# Designing a minibinder against the bacterial toxin RelE

RelE is the toxin of a bacterial toxin–antitoxin pair, also called an addiction module. The site considered here combines a helix near its N-terminus, its C-terminal helix and the strands beside them, offering a hydrophobic surface bordered by charged side chains.

Target sequence: MRVFKTKPFTRFARKEGINDAKLVEAVLEMEKGLDVVDMGGGLFKKRVARPGGGKRGGYRTAIAYREGMRSVFLHGFPKNDKANLTDEELAQLKKFAKLYL

Starting design, a helical minibinder of 94 residues: SLSESEKEFYEEIKDMFLDIFIDVVISFKLTKKQFKEIIKILKKVKNAKYDKEKLKELLEEFEKVVLKNAKAKKKDAKKILKKELKELYKAIKQ

Predicted starting complex, target first:
Amino acid sequence: MRVFKTKPFTRFARKEGINDAKLVEAVLEMEKGLDVVDMGGGLFKKRVARPGGGKRGGYRTAIAYREGMRSVFLHGFPKNDKANLTDEELAQLKKFAKLYL
Amino acid sequence: SLSESEKEFYEEIKDMFLDIFIDVVISFKLTKKQFKEIIKILKKVKNAKYDKEKLKELLEEFEKVVLKNAKAKKKDAKKILKKELKELYKAIKQ
């Protein structure tokens, strides 16, 4: 399975130490409905644990979007307030995803 | 009916626009008017497909909405966006 990453997500993943194997695992879990929130318009919020971070290693948020037969990681969030999408940002991403994908 | 090279060009341009729009939403504070302008541009990009002159024109419109008129939320927002736009201009002209 090939996982596609946007450049914004690639920068996030590099900073947080999230490798491609973790992203493949996250997609498989998302297909089973594990730790995923359907936000509408083909947009999903999925938690991705960083390597070496157990339950106490912190919370990580990644948005994944599925286009046809591939999964696309659009953006990731560290655990602070500035990392969370506002309602307005979420609405903008959903409209973009619906239009472009 | 599309050649393989035309499909590859379209997919590359689509992916580069995806990268840019993610950075814009995350890194810039868009007014409702600015967002509506960007959505109109995206629709025209989708319809322009392989028309390089139209794509260049649309990218210039997008640049004006964001770089000239939108407020950055992050320190490096404009620098990153300028680099991404330069890469997209190059891809369109090839």
């Amino acid at each position: 399975m090939r996982v596609f990453k946007t450049k914004p997500f690639t920068r996030f993943a590099r900073k947080e130490g999230i490798n491609d194997a973790k992203l493949v695992e996250a997609v498989l879990e998302m297909e089973k409905g594990l730790d995923v929130v359907d936000m509408g318009g083909g947009l999903f919020k999925k938690r991705v644990a960083r390597p070496g971070g157990g339950k106490r290693g912190g919370y990580r948020t990644a948005i994944a979007y599925r286009e046809g037969m591939r999964s696309v990681f659009l953006h990731g969030f560290p655990k602070n307030d500035k990392a969370n999408l506002t309602d307005e940002e979420l609405a903008q991403l959903k409209k973009f995803a619906k239009l472009y994908l | 009916s599309l050649s393989e090279s035309e499909k590859e060009f379209y997919e590359e341009i689509k992916d580069m626009f995806l990268d840019i729009f993610i950075d814009v939403v995350i890194s810039f504070k868009l007014t409702k008017k600015q967002f509506k302008e960007i959505i109109k541009i995206l629709k025209k990009v989708k319809n322009a497909k392989y028309d390089k002159e139209k794509l260049k024109e649309l990218l210039e419109e997008f640049e004006k909405v964001v770089l000239k008129n939108a407020k950055a939320k992050k320190k490096d927002a404009k620098k990153i966006l300028k680099k991404e736009l330069k890469e997209l201009y190059k891809a369109i002209k090839q």

Nothing here is measured in a laboratory: every structure and every outcome is a computed prediction. Each trial modifies the current lead, meaning the best design so far, and is compared with it. Substitutions always refer to the binder.

## 1. K73→I

The binder's K73 sits in a loop and forms a salt bridge with E89 on the target's C-terminal helix. In the prediction, K73→I appears to impair binding severely, and the starting design remains the lead.

The model can no longer place the binder reliably. Isoleucine is short and uncharged and cannot pair with a glutamate, so the likely inference is that this salt bridge helps anchor the starting design.

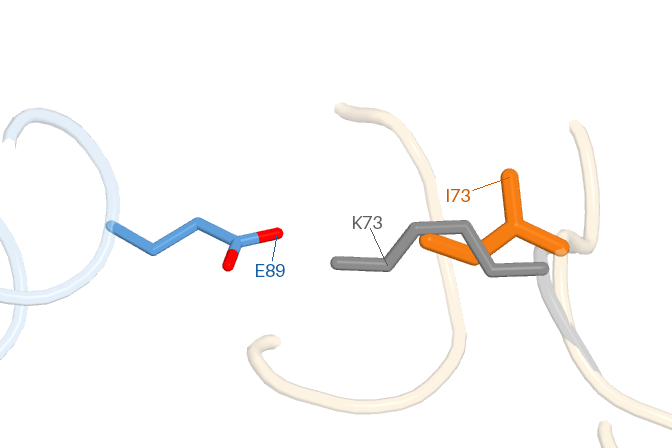
K73→I near target E89, with the old side chain in gray, the new one in orange and target residues in blue. Each close-up shows one of several predicted models, with close polar atoms joined by dashes; the text counts only contacts that most of the models share.

## 2. E11→D, D19→E, L42→P and E84→S

In binder helix 1, E11 has no consistent partner, while D19 lies against target T6, K7 and P8 and hydrogen-bonds to the K7 backbone. L42, in helix 2, rests on target F96 and Y100, and E84, in helix 4, grazes target K7 and R11. Carrying these substitutions, the binder is predicted to be far weaker than the current lead, so they are dropped.

No dependable binding arrangement emerges. Proline is a natural suspect because it disrupts helical hydrogen bonding, but its effect cannot be separated from the others.

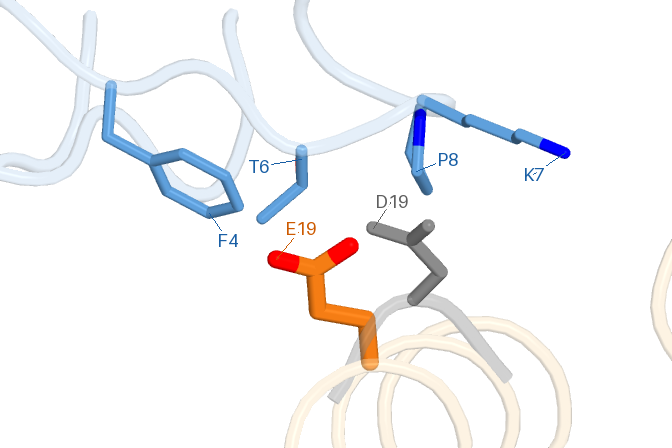
D19→E beside target F4, T6, K7 and P8, with the variant laid onto the earlier design's pose.

## 3. F17→V and D23→R

Both positions belong to binder helix 1. F17 leans on target Y100, and D23 touches target P8 while forming a salt bridge with R11. The predicted result is a large setback, and neither substitution is kept.

The binder's placement becomes uncertain. Arginine would put a positive charge opposite target R11, and valine has less reach toward the tyrosine than phenylalanine. Either could contribute.

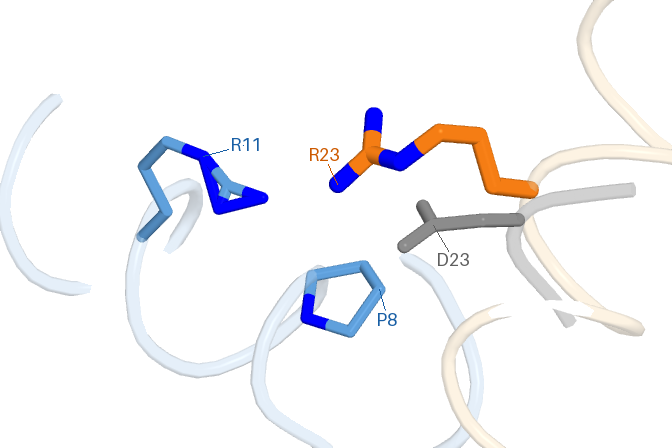
D23→R beside target P8 and R11.

## 4. D19→E and K43→W

Binder D19 fits against the target's T6–P8 segment, and K43, in helix 2, lies on target L99. Predicted binding deteriorates sharply after these substitutions, leaving the lead unchanged.

There is no trustworthy complex to inspect. Glutamate keeps the charge but adds length close to the target backbone, and tryptophan adds considerable bulk. D19→E has now appeared in two much weaker variants, though never alone.

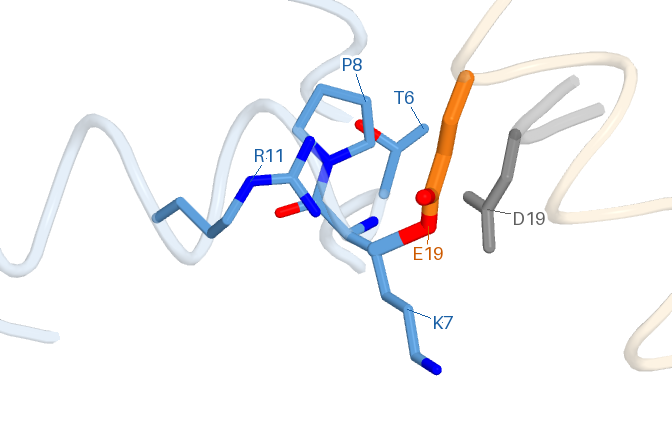
D19→E beside target T6, K7, P8 and R11.

## 5. F21→I, K46→E, E84→Q and E87→L

Binder F21, in helix 1, contacts target F96, and K46, in helix 2, hydrogen-bonds to the backbone of target L99. In helix 4, E84 skims target K7 and R11, while E87 forms a salt bridge with K7. This combination appears to impair modelled binding greatly and is discarded.

The model settles on no clear arrangement. Removing both helix 4 acids may weaken attraction to the target's basic patch, although the other substitutions could matter as much.

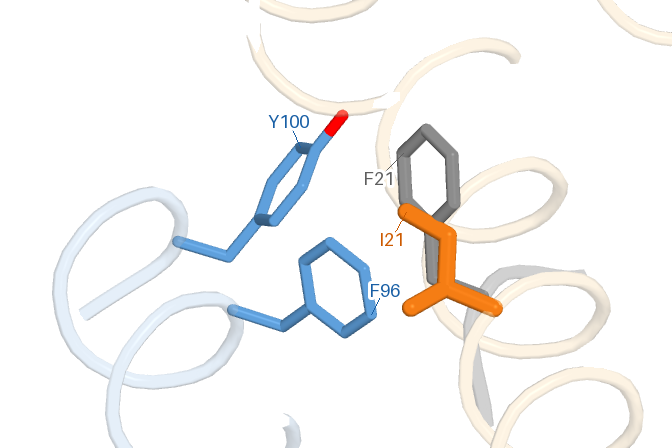
F21→I beside target F96 and Y100.

## 6. K14→Y

K14, in binder helix 1, lies against target Y100. Carrying K14→Y, the binder is expected to bind much less well than the current lead, which stays in place.

This substitution alone leaves the complex poorly defined. A rigid ring may fit less well than lysine's flexible chain, or the positive charge may be useful near the target's C-terminus. The contacts do not decide between these explanations.

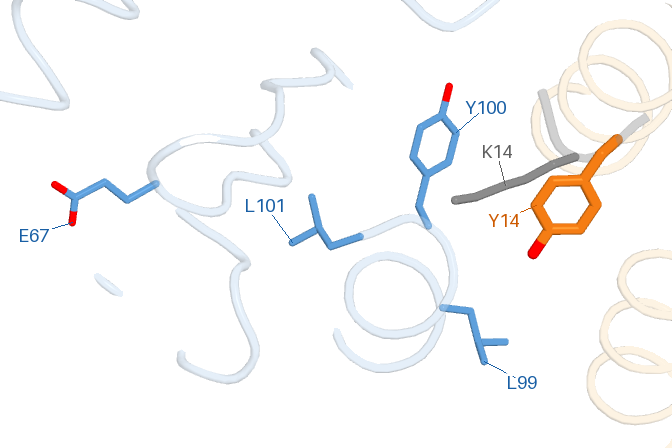
K14→Y among target E67, L99, Y100 and L101.

## 7. F17→L, V45→T, K73→I and E87→V

Binder F17 rests on target Y100, which V45 in helix 2 only brushes. Binder K73 and E87 form salt bridges with target E89 and K7, respectively. In summary, the prediction is a major setback, and the set is not carried forward.

Again the binder has no reliable position. K73→I has this effect by itself in trial 1, so little can be learned about its companions.

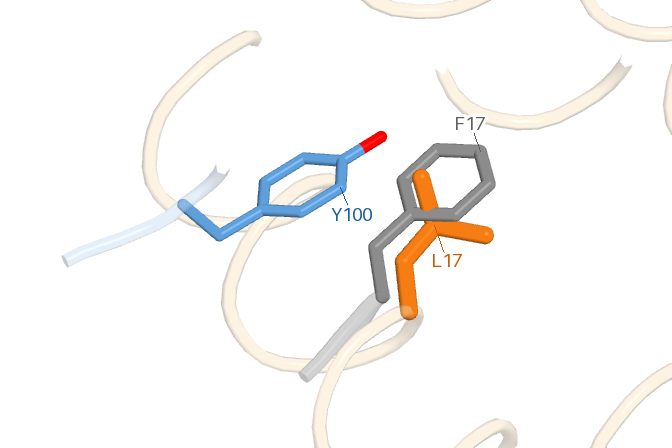
F17→L beside target Y100.

## 8. D23→N

Binder D23 touches target P8 and pairs with the positive charge of target R11. Computed binding deteriorates greatly after D23→N, so the starting design is retained.

No convincing complex forms in the model, but the comparison is informative. Asparagine is nearly the same size as aspartate and lacks its charge. Together with the arginine variant in trial 3, this suggests that position 23 needs an acid facing target R11.

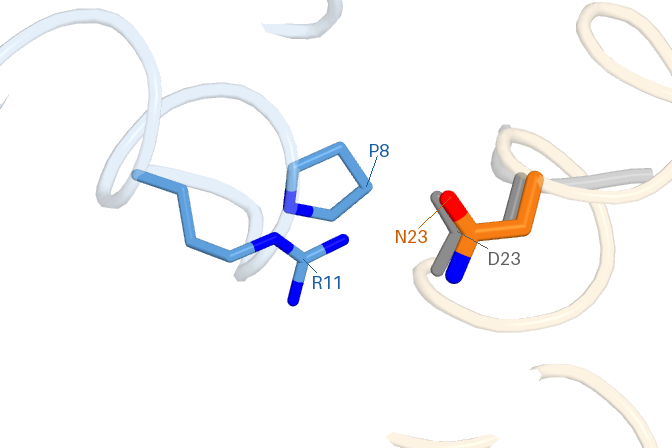
D23→N beside target P8 and R11.

## 9. I22→V and L42→M

I22, in binder helix 1, sits against target P8 and L74, while binder L42 covers target F96 and Y100. The pair appears to improve predicted binding, and this variant becomes the current lead.

V22 keeps the old contacts and adds target L93, and M42 additionally reaches target L99. Binder D19 loses its touch on target P8. A smaller branched residue and a more flexible one may let the hydrophobic faces settle together, though the gain cannot be assigned to either alone.

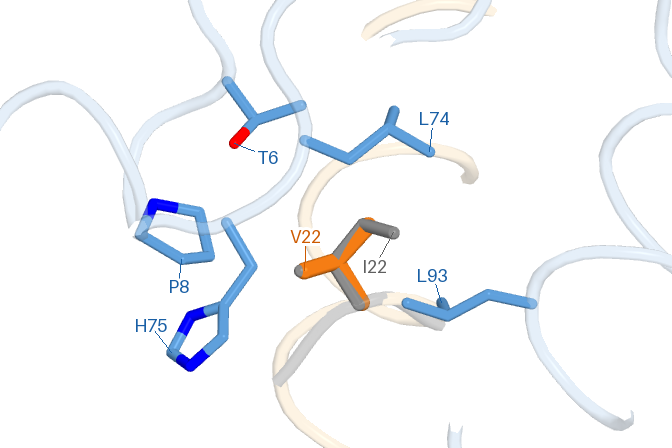
I22→V among target T6, P8, L74, H75 and L93.

## 10. E11→Q

E11, in binder helix 1, makes no lasting contact with the target. Carrying E11→Q, the binder improves on the current lead in predicted binding and takes its place.

Q11 forms a hydrogen bond to target Y100. Glutamine has glutamate's reach, but its neutral amide can donate hydrogen bonds as well as accept them. That new bond is the likely source of the gain, perhaps helped by removing a negative charge near the target's C-terminus.

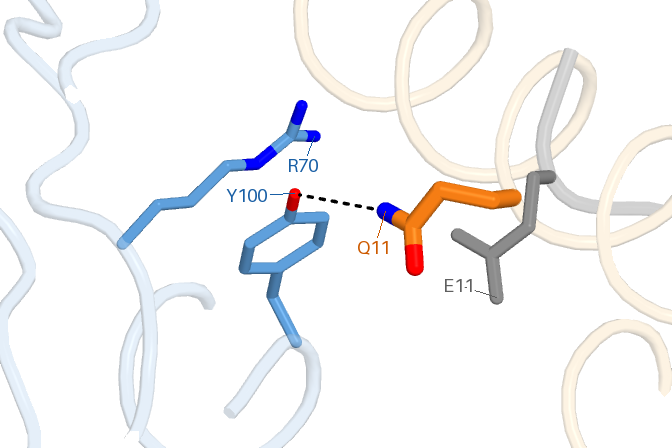
E11→Q beside target R70 and Y100.

## 11. F21→M and I39→L

In the current lead, binder F21 contacts target Q92, L93 and F96, whereas I39, in helix 2, only grazes target L99. The computed verdict is an improvement, and both substitutions are carried forward.

M21 retains only target F96, while L39 fits against K95, F96 and L99. Binder V25, F35 and I38 also gain contact with F96, although L18 and M42 lose it and V25 leaves target L93. The benefit probably comes from this joint repacking, in which helix 2 takes a larger share of the target's phenylalanine.

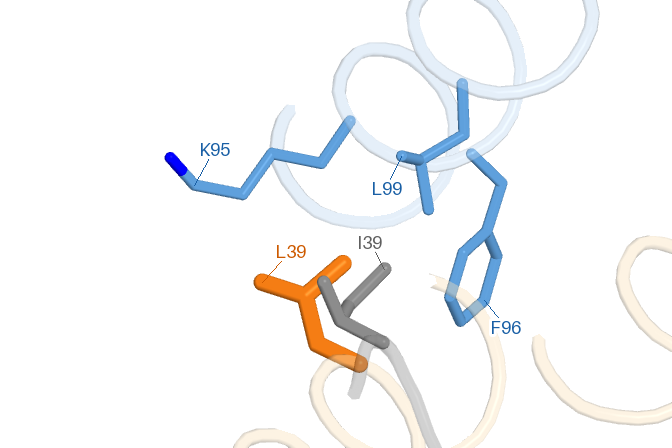
I39→L beside target K95, F96 and L99.

## 12. D19→S, M21→V, K43→Q and K46→R

Binder D19 touches target T6 and K7 and hydrogen-bonds to the K7 backbone, while M21 contacts target F96. Binder K43 lies on target L99, and K46 bonds to that residue's backbone. Modelled binding improves after these substitutions, giving a new lead.

S19 preserves the backbone hydrogen bond, and V21 still meets F96. Q43 and R46 make only glancing contact around target L99. Elsewhere, binder V22 and V25 regain target L93, and M42 regains F96. Smaller side chains on helix 1 may allow a closer fit, but no substitution is tested separately.

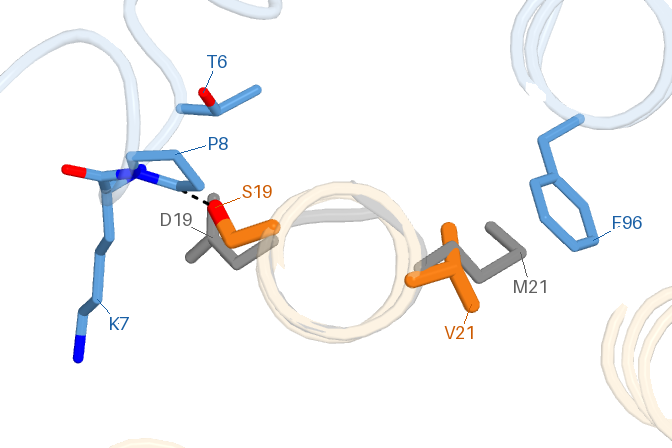
D19→S and M21→V beside target T6, K7, P8 and F96.

## 13. I26→Y, R46→H, E84→D and E87→D

I26, in binder helix 1, rests on target H75, and binder R46 skims target K98 and L99. Binder E84 and E87 now form salt bridges with target R11 and K7, respectively. These substitutions appear to impair predicted binding and are not kept.

The binder shifts, with Y26 meeting target F77, D81, K82 and A83. Both aspartates still make salt bridges, and H46 bonds to the target L99 backbone. However, binder Q11 and K14 exchange their hydrogen bonds around target Y100 for different ones, and D15 leaves target F4. The bulky tyrosine may drive the shift, and the new contacts apparently fail to compensate.

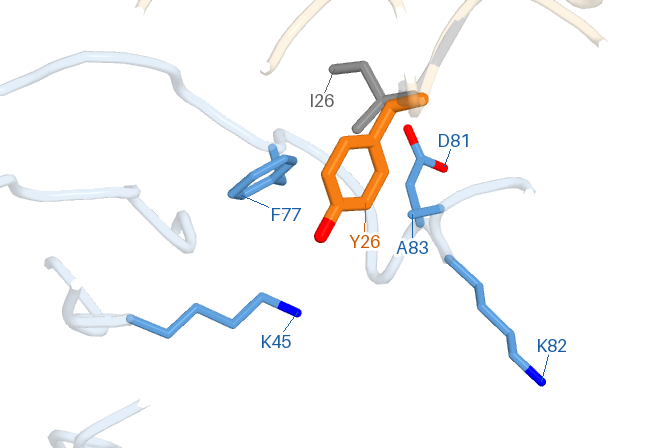
I26→Y near target K45, F77, D81, K82 and A83, with the old binder laid onto the new pose.

## 14. L39→M and I80→V

Binder L39 contacts target K95, F96 and L99, while I80, in helix 4, is at the fringe of target R11. Carrying this pair, the binder is about unchanged in predicted binding, and the current lead stands.

M39 keeps K95 and F96 but loses L99, and binder M42 loses target L99 and Y100. V80 remains peripheral. These conservative replacements seem tolerated, though the contacts do not explain why the lost packing costs so little.

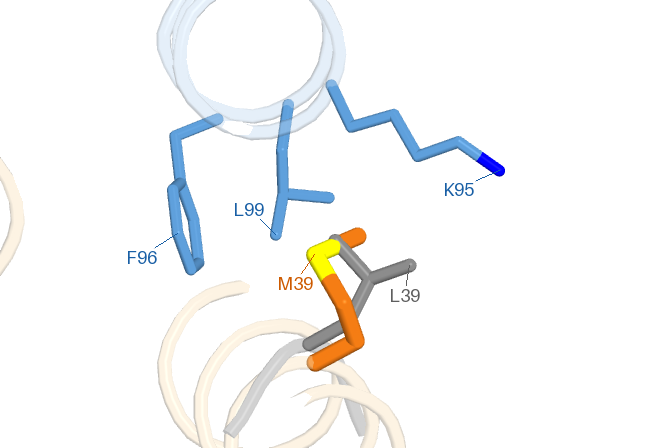
L39→M beside target K95, F96 and L99.

## 15. L18→E, Q43→R, R46→H and E84→L

L18, in binder helix 1, nestles against target T6, L74 and Y100. Binder Q43 and R46 lightly touch the region around target L99, and E84 pairs with target R11. The predicted outcome is a large setback, and the variant is set aside.

The binder moves, bringing E18 against target F96 and L101. R43 makes a backbone hydrogen bond with target Y100, but binder Q11 and K14 lose their hold on it. H46 has no stable partner, and L84 cannot form a salt bridge. Placing a charge on a hydrophobic surface is a plausible cause, possibly compounded by the missing acid.

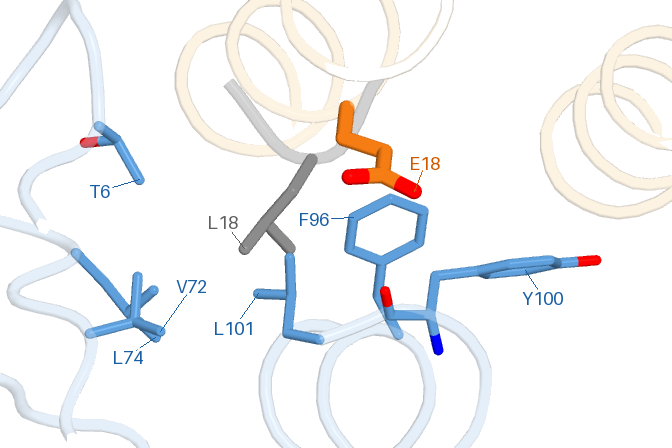
L18→E among target T6, V72, L74, F96, Y100 and L101.

## 16. K14→F, L18→F, R46→K and I80→T

Binder K14 lies along target Y100 and hydrogen-bonds to its backbone, while L18 contacts target T6, L74 and Y100. Binder R46 and I80 are marginal, near target L99 and R11, respectively. Predicted binding deteriorates after these substitutions, so the lead is unchanged.

F18 spreads over target V72, L74, F96, A97 and Y100, K46 bonds to the target L99 backbone, and T80 stays marginal. Binder K29 gains a salt bridge with target E88. F14 still touches Y100, but the hydrogen bonds from binder positions 11 and 14 disappear. Their loss may outweigh the broader packing, which is consistent with the poor showing of tyrosine at position 14.

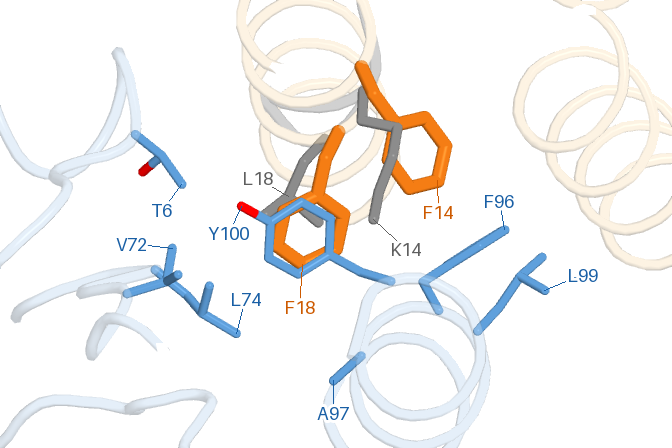
L18→F and K14→F among target T6, V72, L74, F96, A97, L99 and Y100.

## What the target wants from a binder

The best design overall comes from trial 12. It carries E11→Q, D19→S, F21→V, I22→V, I39→L, L42→M, K43→Q and K46→R, and is predicted to bind far better than the start, with a confidently modelled interface.

Final design: SLSESEKEFYQEIKDMFLSIVVDVVISFKLTKKQFKEILKIMQKVRNAKYDKEKLKELLEEFEKVVLKNAKAKKKDAKKILKKELKELYKAIKQ

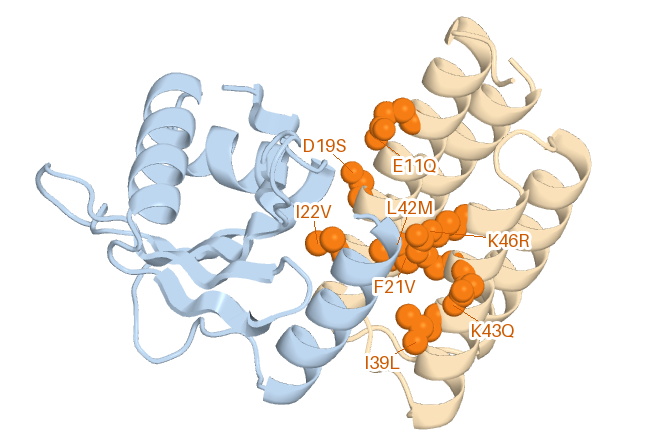
The whole final complex, with the target in pale blue, the binder in pale orange and side chains that differ from the start as orange spheres.

The predictions favor a hydrophobic center built largely from small or medium aliphatic side chains. Binder L18, V21, V22 and V25 cover target L74, L93 and F96, with I26 on target H75. From helix 2, F35, I38, L39 and M42 close around target F96, the last two also reaching L99.

At the edges, the predictions favor specific polar partners. Binder Q11, K14 and D15 hydrogen-bond to target Y100, D15 also pairs with target R70, and the small S19 bonds to the target K7 backbone. Acids at binder positions 23, 84 and 87 face target R11 and K7, while binder K73 meets target E89.

The clearest things to avoid, each tested alone, are removing the charge at binder position 23 or 73 and placing tyrosine at 14. Evidence from combined substitutions also cautions against a charge at 18, a longer acid at 19, a bulky ring at 26 and proline within helix 2. Additional contacts do not necessarily improve predicted binding, particularly when they come at the expense of the hydrogen bonds around target Y100.